Mutating a nanobody against a CARD domain-containing protein

The target was a CARD domain-containing protein from Clupeocephala, possibly a single domain of it.

Target sequence: MNKMESSEDSAQFVDKYMPQLIQRVTMVMPIADELLAEDMIHEEMYSNISAARTNQSKMRELFKALHSGGNKVKSTFLSTLRENEPNLVQDLVIALTKSPLYVIVFINYIFFFSHL

Starting nanobody, numbered sequentially along the chain: QVQLVESGGGLVQAGGSLRLSCAVSGRSISGFLVGWFRQAPGKEREFVAGIVAFIGMTYVADSAKGRFTISRDNAKNSVYLQMDSLKPEDTALYYCAAVKLRISDDDDDDDDEDYWGQGTQVTVSS

Folding the sequences together gives this model.
């Protein structure tokens, strides 16, 4: 139950940030390599990603595979993205709160002020 | 409603280990940023470690880096703080806290989602 909800939350995150992921992801082929190795995408999808000329075009091909594969594939993509581009993932996760101050409080003590 | 209950505190000798648990009820932890804080007598409350539950991203304060590990178990709807190589200065009341993440656009606007536990005491003797 909780594992399925974590996968759904990961998929919703990926869908929410698709435009930014298309523009900002640079390590597309390392991510595609891992997805292929884990049987999350097929050889034809991988070849289409590899053949695209730009990171943006590669990501658009990758998103076709993500939409086709559903929550499990999107969740695996997100985990792999975190390993390869942790700062990008951190930037996007911080934006998930209405106030970035709650995230800063966890790390930088601001959480304390929202409780007082 | 969301409730956080800490457990696993106690008395331990320096160099020992403890594992703190934060059991969350009412909602899945997947949608939360969950953290551990501590407060020693006469000192200000300080951040120890945090985890973004759905993705597993972790943050550990410099004072605990290399000694403490935060993790989650989605099946038990729980977050853990593994505390190794404990020192007398780690003695404090340890609190679990959670902040709701807005992953879905369907969330309501009334998100004052700071949830705190009551704390669990950790005492490290020399």
């Amino acid at each position: 139950m909780n594992k399925m909800e974590s996968s759904e939350d990961s998929a919703q995150f990926v869908d929410k940030y698709m435009p930014q992921l298309i523009q900002r992801v640079t390590m597309v082929m390392p991510i595609a390599d891992e997805l292929l190795a884990e049987d999350m995408i097929h050889e034809e999808m991988y070849s289409n990603i590899s053949a695209a000329r730009t990171n943006q075009s590669k990501m658009r091909e990758l998103f076709k595979a993500l939409h086709s594969g559903g929550n499990k594939v999107k969740s695996t993509f997100l985990s792999t993205l975190r390993e390869n581009e942790p700062n990008l993932v951190q930037d996007l996760v911080i934006a998930l709160t209405k106030s970035p101050l709650y995230v800063i409080v966890f790390i930088n003590y601001i959480f304390f002020f929202s409780h007082l | 409603q969301v409730q956080l209950v800490e457990s696993g505190g106690g008395l331990v000798q320096a160099g020992g280990s403890l594992r703190l648990s934060c059991a969350v009820s009412g909602r899945s932890i997947s949608g939360f940023l969950v953290g551990w804080f501590r407060q020693a007598p006469g000192k200000e409350r300080e951040f120890v470690a945090g985890i973004v539950a759905f993705i597993g991203m972790t943050y550990v304060a410099d004072s605990a880096k290399g000694r403490f590990t935060i993790s989650r178990d989605n099946a038990k709807n729980s977050v853990y703080l593994q505390m190794d190589s404990l020192k007398p200065e780690d003695t404090a009341l340890y609190y679990c806290a959670a902040v709701k993440l807005r992953i879905s656009d369907d969330d309501d606007d009334d998100d004052d989602e700071d949830y705190w536990g009551q704390g669990t005491q950790v005492t490290v003797s020399s």

Every structure and binding outcome below came from computation, not from experiment.

The first variant changed binder Leu101 to Pro and Arg102 to Lys, and the calculation strongly disfavored it. In the parent, the best design so far, these CDR3 residues met target Leu96, Leu101 through nonpolar contact and Arg102 through a hydrogen bond between backbones. No reliable binding mode emerged. Proline restricts the backbone and may have distorted this pairing, although its effect was not isolated.

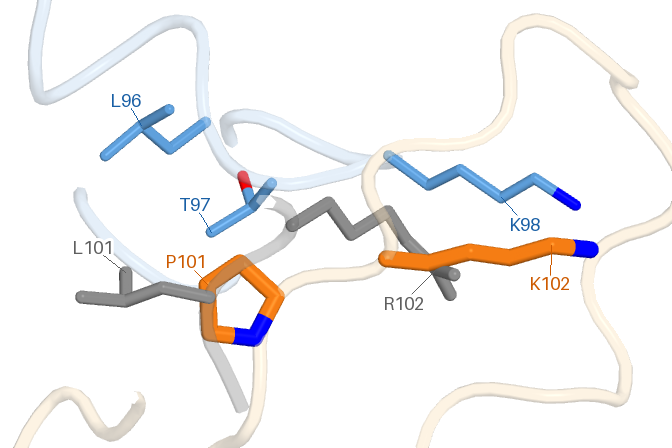
Leu101 to Pro and Arg102 to Lys are overlaid on the parent's pose near target Leu96, Thr97 and Lys98, with old side chains gray, new ones orange and target residues blue. Each close-up shows one of several predicted models, with close polar atoms joined by dashes; a bond that most other predictions lack is treated as absent in the text.

With Ser30 to Lys, Val99 to Gly and Ser104 to Asp, predicted affinity decreased sharply. Ser30 in CDR1 had rested against target Ser6 and hydrogen-bonded to Asp9, while in CDR3 Val99 met target Tyr102 and Ser104 grazed Gln12. The variant could not be placed with confidence. Lysine complements aspartate in charge, but may have been too long for this spot.

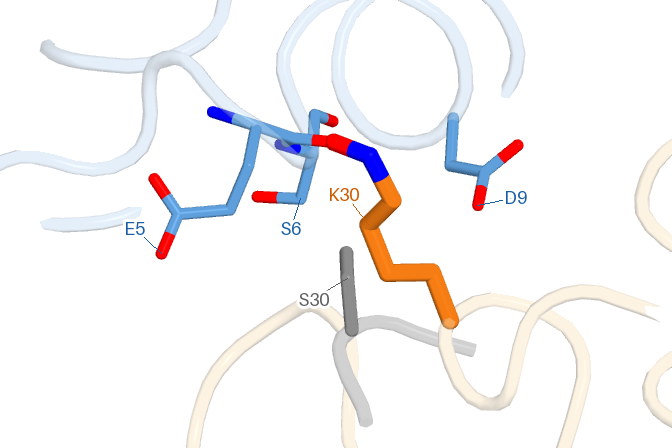
Ser30 to Lys is shown with target Glu5, Ser6 and Asp9.

Combining Tyr59 to Arg in CDR2 with Ile103 to Lys in CDR3 was expected to hurt greatly. Tyr59 had only brushed target Gln90, but Ile103 had nestled among target Asp9, Gln12, Phe13 and Leu96. The modelled complex became uncertain, perhaps because a charged lysine suited that partly nonpolar site poorly.

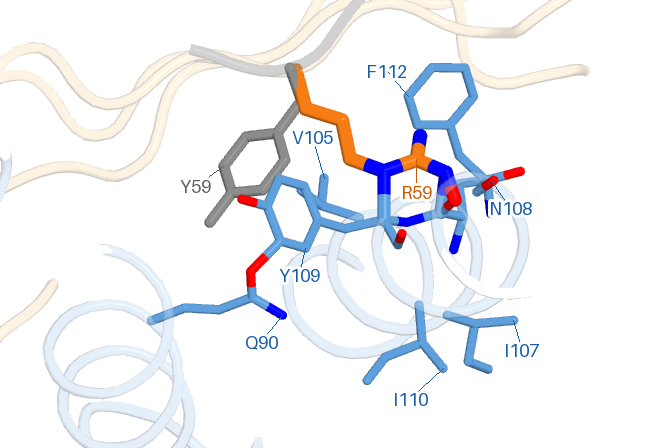
Tyr59 to Arg is shown with target residues including Gln90, Val105 and Tyr109.

The calculation heavily disfavored Ser30 to Val, Val99 to Ile and Leu101 to Glu together. Valine lacked the hydroxyl that serine could offer target Asp9, isoleucine added bulk beside target Tyr102, and glutamate put a charge where leucine had met target Leu96. Without a dependable model, these possible costs could not be separated.

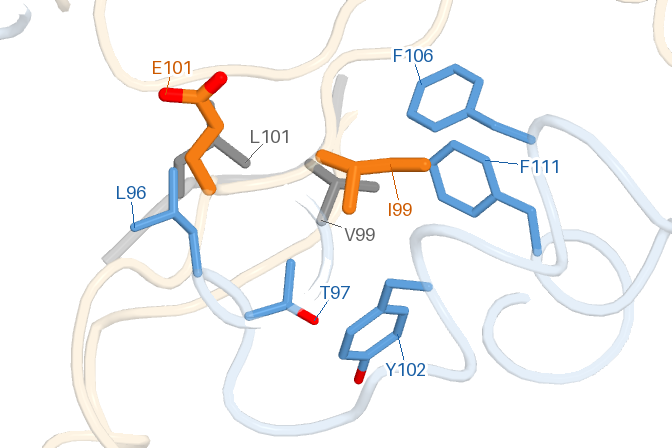
Val99 to Ile and Leu101 to Glu are overlaid on the parent's pose near target Leu96, Thr97 and Tyr102.

Tyr59 to Phe, Leu101 to Tyr and Ile103 to Arg brought a large decrease in predicted affinity. The first mutation merely removed a hydroxyl, but the others put larger, more polar groups where aliphatic side chains had touched target Leu96. That was a plausible cause, though no trustworthy pose was available to check it.

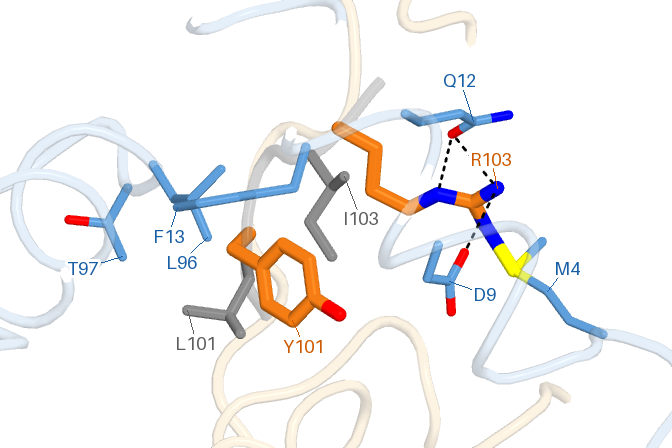
Ile103 to Arg and Leu101 to Tyr are shown with target residues including Asp9, Phe13 and Leu96.

A variant carrying Ser28 to Gly, Gly31 to Leu and Tyr59 to Leu was disfavored by the calculation. Leu31 settled against target Asp9, Leu59 reached target Ile110, and Met57 gained target Val93. However, Gly28 kept little of serine's contact with target Glu5, and binder Phe54, Ile55 and Ile103 lost target Leu96, Arg82 and Asp9, respectively. The added contacts apparently did not repay the disturbance at the center.

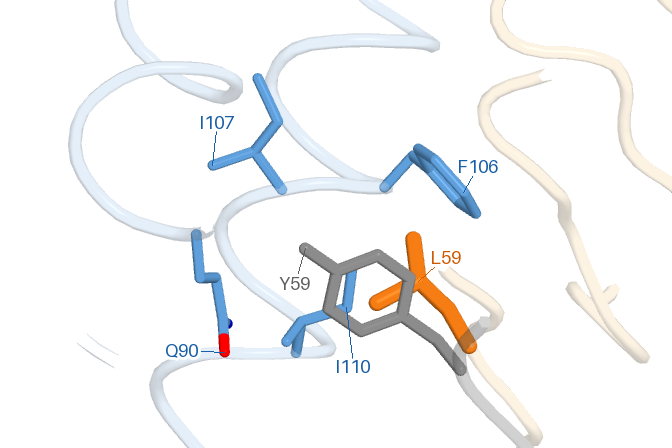
Tyr59 to Leu is shown with target Gln90, Phe106, Ile107 and Ile110.

Val99 to Gly, Arg102 to Asp and Ile103 to Leu left predicted affinity essentially unchanged. Asp102 kept the backbone bond to target Leu96 and replaced a like-charge encounter with target Lys98 by a salt bridge. Binder Asp114 also gained target Leu101. Against this, Gly99 hardly reached target Tyr102, and Leu103 kept target Asp9, Phe13 and Leu96 but lost Gln12. Gains and losses may have cancelled, and the parent was retained.

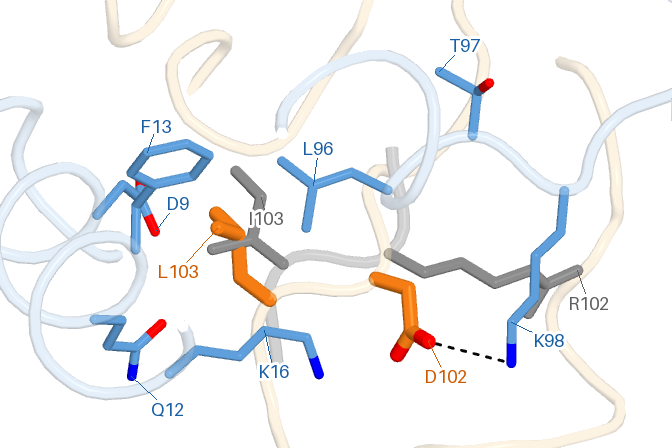
Ile103 to Leu and Arg102 to Asp are shown with target residues including Phe13, Leu96 and Lys98.

Leu33 to His with Phe54 to Ser was expected to hurt severely. Leu33 in CDR1 had leaned on target Phe106. Phe54 in CDR2 had filled a site formed by target Asp9, Ser10, Phe13, Leu78 and Leu96, with its backbone bonded to Ser6. No convincing complex remained, probably because both mutations traded hydrophobic surface for polar groups.

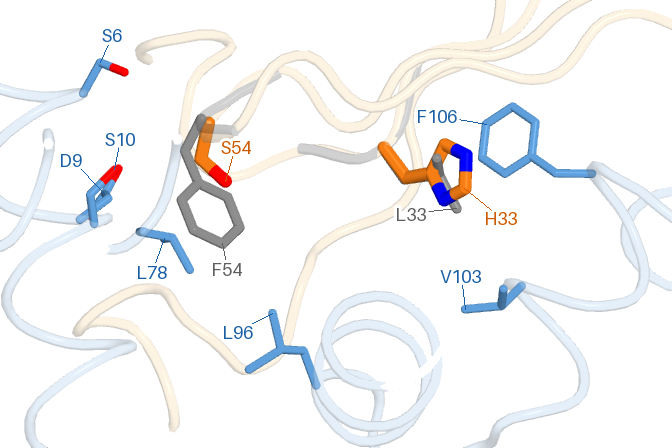
Phe54 to Ser and Leu33 to His are overlaid on the parent's pose near target Leu78, Leu96 and Phe106.

Predicted affinity decreased with Phe54 to Leu and Tyr59 to Asn. Leucine kept most of the ring's partners but lost target Leu96 and the backbone bond to Ser6. The nanobody shifted, bringing Asn59 onto target Phe106, Ser30 against Asp9 and Ile55 onto Val89. A smaller hydrophobic residue seemed to fill the site only partly, though Asn59 may have shared the blame.

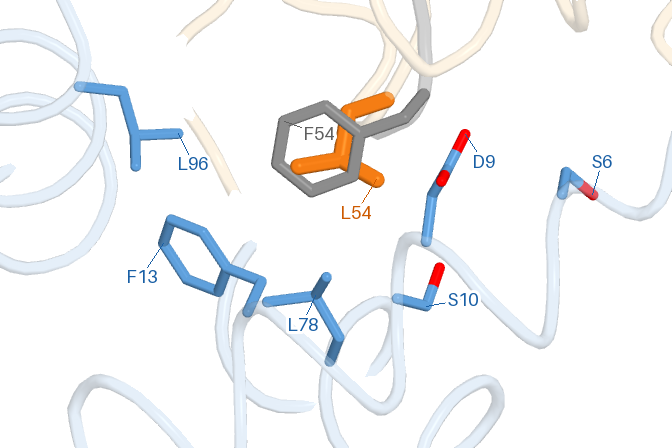
Phe54 to Leu is shown with target residues including Phe13, Leu78 and Leu96.

Ser30 to Ala, Ile103 to Thr and Asp114 to Asn were strongly disfavored, and the calculation gave no settled pose. Asp114 in CDR3 had only skimmed target Tyr102. The likelier costs were the missing hydroxyl beside target Asp9 and the smaller, polar threonine beside target Phe13 and Leu96.

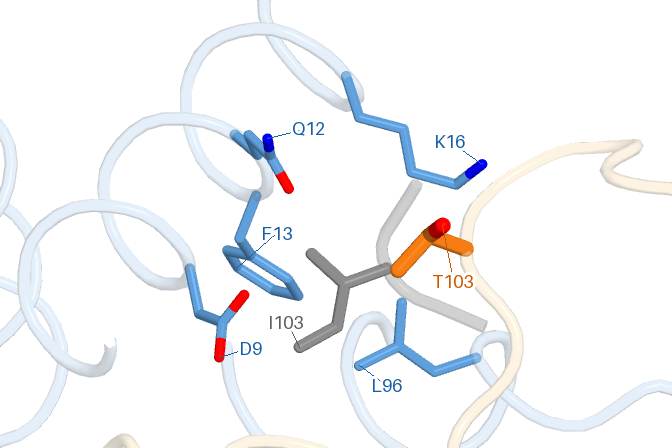
Ile103 to Thr is overlaid on the parent's pose near target Asp9, Gln12, Phe13 and Leu96.

The combination of Ser28 to His, Ser30 to Tyr and Arg102 to Glu was expected to hurt. His28 added a hydrogen bond to target Glu5, and Tyr30 lay against target Glu5 and Ser6, but the bonds from binder position 30 to Asp9 and from Phe54 to Ser6 disappeared. Glu102 kept the backbone pairing and touched target Lys98 without forming a salt bridge. Bulkier CDR1 residues may have fitted this helix less well.

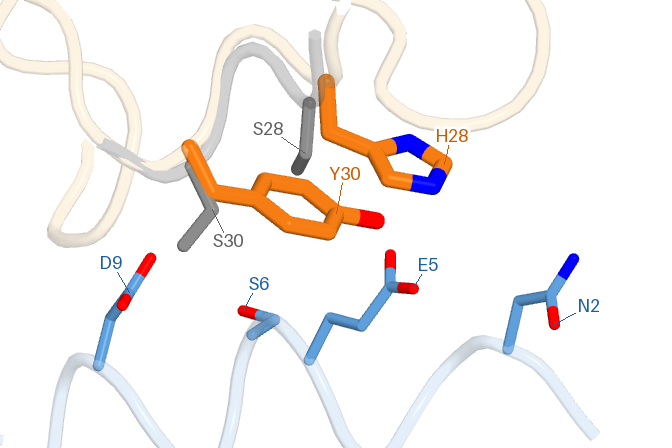
Ser30 to Tyr and Ser28 to His are shown with target Asn2, Glu5, Ser6 and Asp9.

Predicted affinity decreased steeply for Ile55 to Arg with Arg102 to Tyr. Ile55 in CDR2 had lain against target Leu78 and Arg82, bonding to the latter through its backbone, while Arg102 had paired with target Leu96. The binding mode was left unresolved. An arginine at 55 would plausibly repel target Arg82, although the tyrosine could also have contributed.

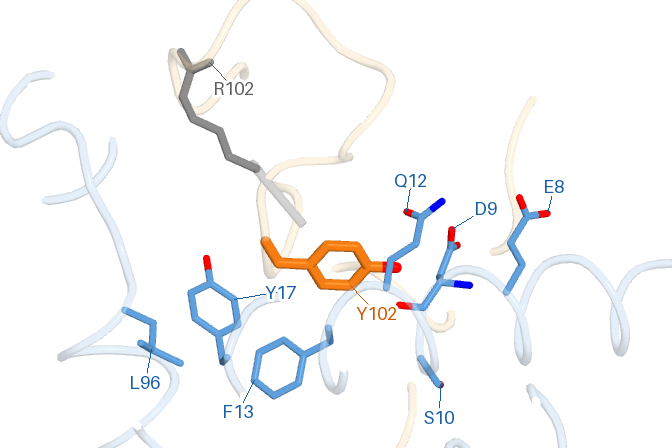
Arg102 to Tyr is shown with target residues including Asp9, Phe13, Tyr17 and Leu96.

Phe54 to Tyr and Ile103 to Val together were also heavily disfavored by the calculation. Both parent residues had contacted target Asp9, Phe13 and Leu96. Adding a hydroxyl to one and trimming a carbon from the other left no credible pose, suggesting that this shared site was sensitive even to conservative changes.

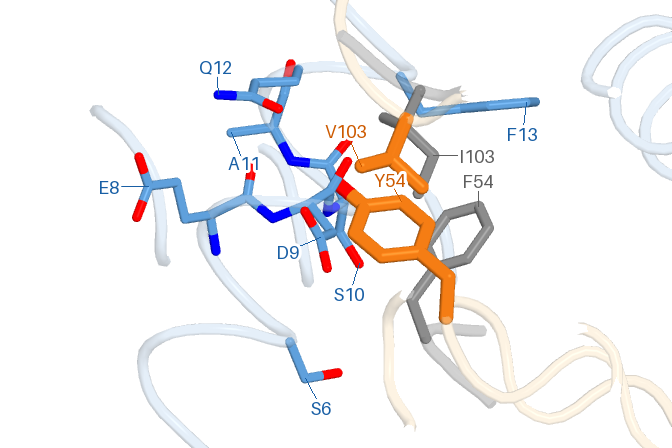
Phe54 to Tyr and Ile103 to Val are overlaid on the parent's pose near target Asp9, Ser10 and Phe13.

Ser30 to Arg, Val34 to Asp and Ser104 to Gly were expected to hurt badly, and the model was inconclusive about placement. Arginine replaced the small hydrogen-bonding partner of target Asp9, and glycine removed a marginal contact with target Gln12. Val34 in CDR1 had no steady partner, but this position usually faces a nanobody's core, where a charge could destabilize the fold.

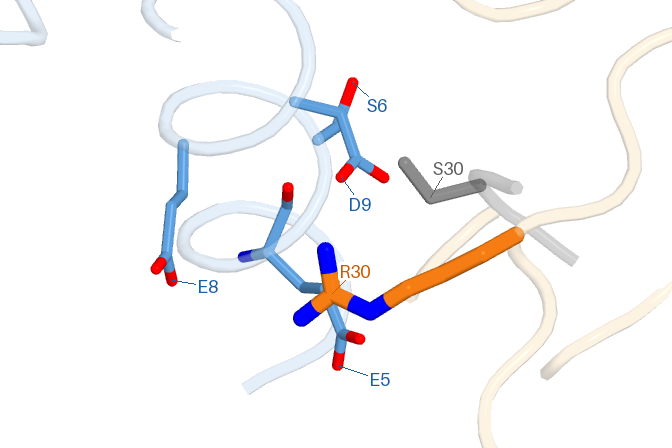
Ser30 to Arg is overlaid on the parent's pose near target Glu5, Ser6, Glu8 and Asp9.

Gly56 to Asp and Thr58 to Val, both in CDR2, were favored by the calculation, and this variant became the parent. Asp56 only grazed target Arg82, losing glycine's backbone bond, and position 58 had no steady contact before or after. Met57 gained target Val93, while Ser30 and Phe54 lost their links to target Ser6 and Ile103 lost Leu96. These contacts did not explain the gain, though a negative charge near Arg82 might have helped.

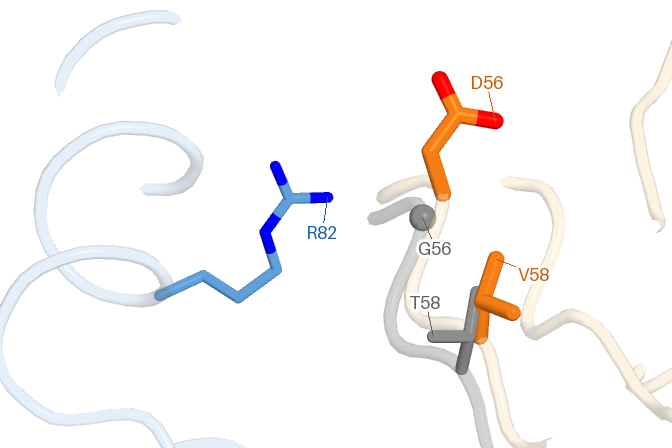
Gly56 to Asp and Thr58 to Val are shown with target Arg82.

On this new parent, Leu33 to Ile and Asp110 to Glu made little difference to predicted affinity and were not kept. Ile33 reached target Phe106, which Leu33 no longer did, while Glu110 in CDR3 gave up a faint contact with target Lys98. Framework Asn74 gained a backbone bond to target Asn2, but Phe54 lost target Leu96 and Met57 lost Val93, an apparently even trade.

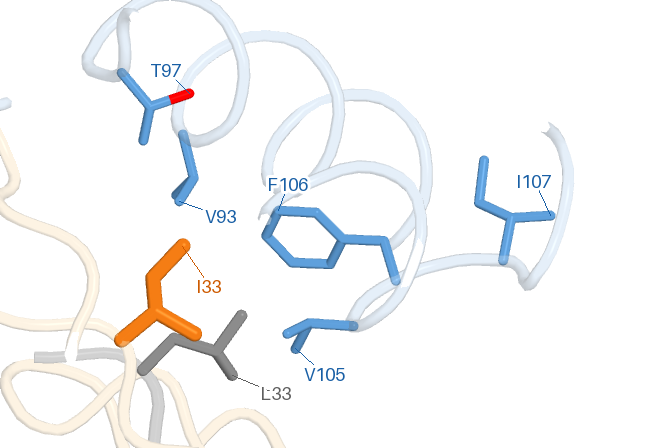
Leu33 to Ile is shown with target residues including Val93, Val105 and Phe106.

With Ser28 to Thr, Ala53 to Val and Ala97 to Phe, predicted affinity increased, and all were carried forward. Thr28 touched target Glu5 without serine's hydrogen bond, and position 53 in CDR2 still had no steady contact. In CDR3, where Ala97 had scarcely reached target Tyr102, Phe97 lay against target Leu101 and Val105. Framework Phe37 and Phe47 gained target Ile104 and Asn108, respectively, and Tyr59 gained Tyr102. Broader coverage of this hydrophobic helix probably helped, though no mutation was tested alone.

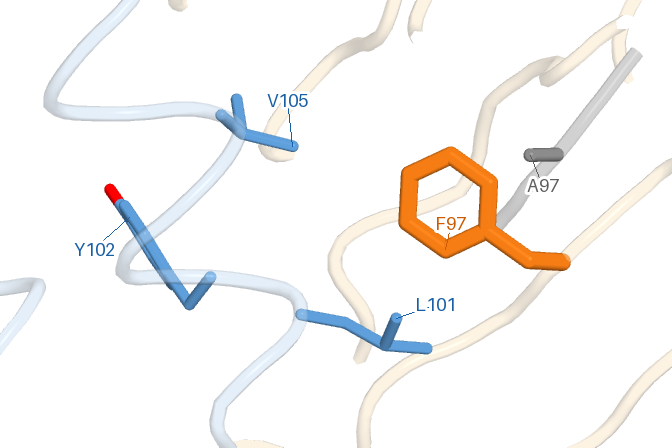
Ala97 to Phe is shown with target Leu101, Tyr102 and Val105.

Asp56 to Tyr with Ile103 to Val was disfavored relative to that parent and discarded. Tyr56 restored the backbone bond to target Arg82, and Val103 kept isoleucine's partners, target Asp9, Gln12 and Phe13. The contacts therefore did not account for the decline, which may have reflected the lost charge or the smaller side chain.

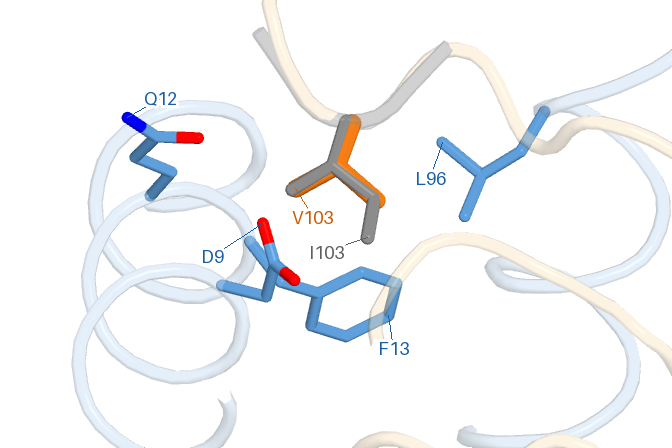
Ile103 to Val is shown with target Asp9, Gln12, Phe13 and Leu96.

The best design carried Ser28 to Thr, Ala53 to Val, Gly56 to Asp, Thr58 to Val and Ala97 to Phe. The calculation favored it strongly over the starting nanobody and modelled its interface with confidence.

Final sequence: QVQLVESGGGLVQAGGSLRLSCAVSGRTISGFLVGWFRQAPGKEREFVAGIVVFIDMVYVADSAKGRFTISRDNAKNSVYLQMDSLKPEDTALYYCFAVKLRISDDDDDDDDEDYWGQGTQVTVSS

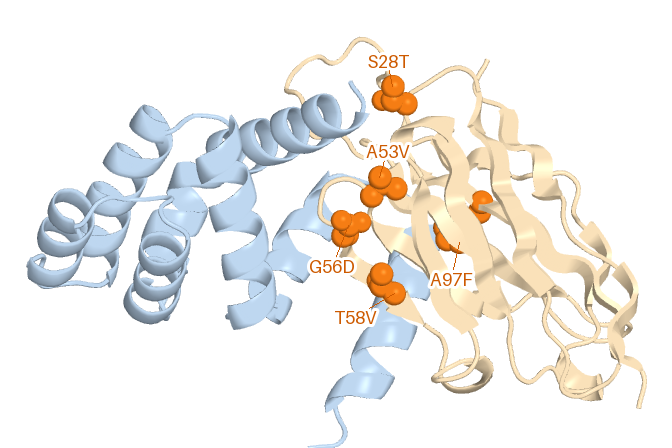
The whole final complex is shown with the target pale blue, the binder pale orange and side chains that differ from the start as orange spheres.

Overall, the predictions favored hydrophobic binder residues around target Phe13, Leu78 and Leu96: phenylalanine at 54, isoleucine at 55, leucine at 101, and isoleucine or possibly leucine at 103. They also favored covering the target helix from Leu101 to Phe112, where Phe97 joined binder Leu33, Phe37, Phe47, Tyr59 and Trp116. Polar contacts completed the modelled interface, with binder Ser30 bonded to target Asp9, Asp105 paired with Lys16, and the backbones of Ile55 and Arg102 bonded to Arg82 and Leu96, respectively. Aspartate at 56, near target Arg82, belonged to a favored pair of mutations.

The changes to avoid, according to the predictions, were replacing Ser30 or Phe54 and putting charged or polar side chains at binder positions 55, 101 or 103. Because every variant combined mutations, these preferences remained inferences from patterns across variants.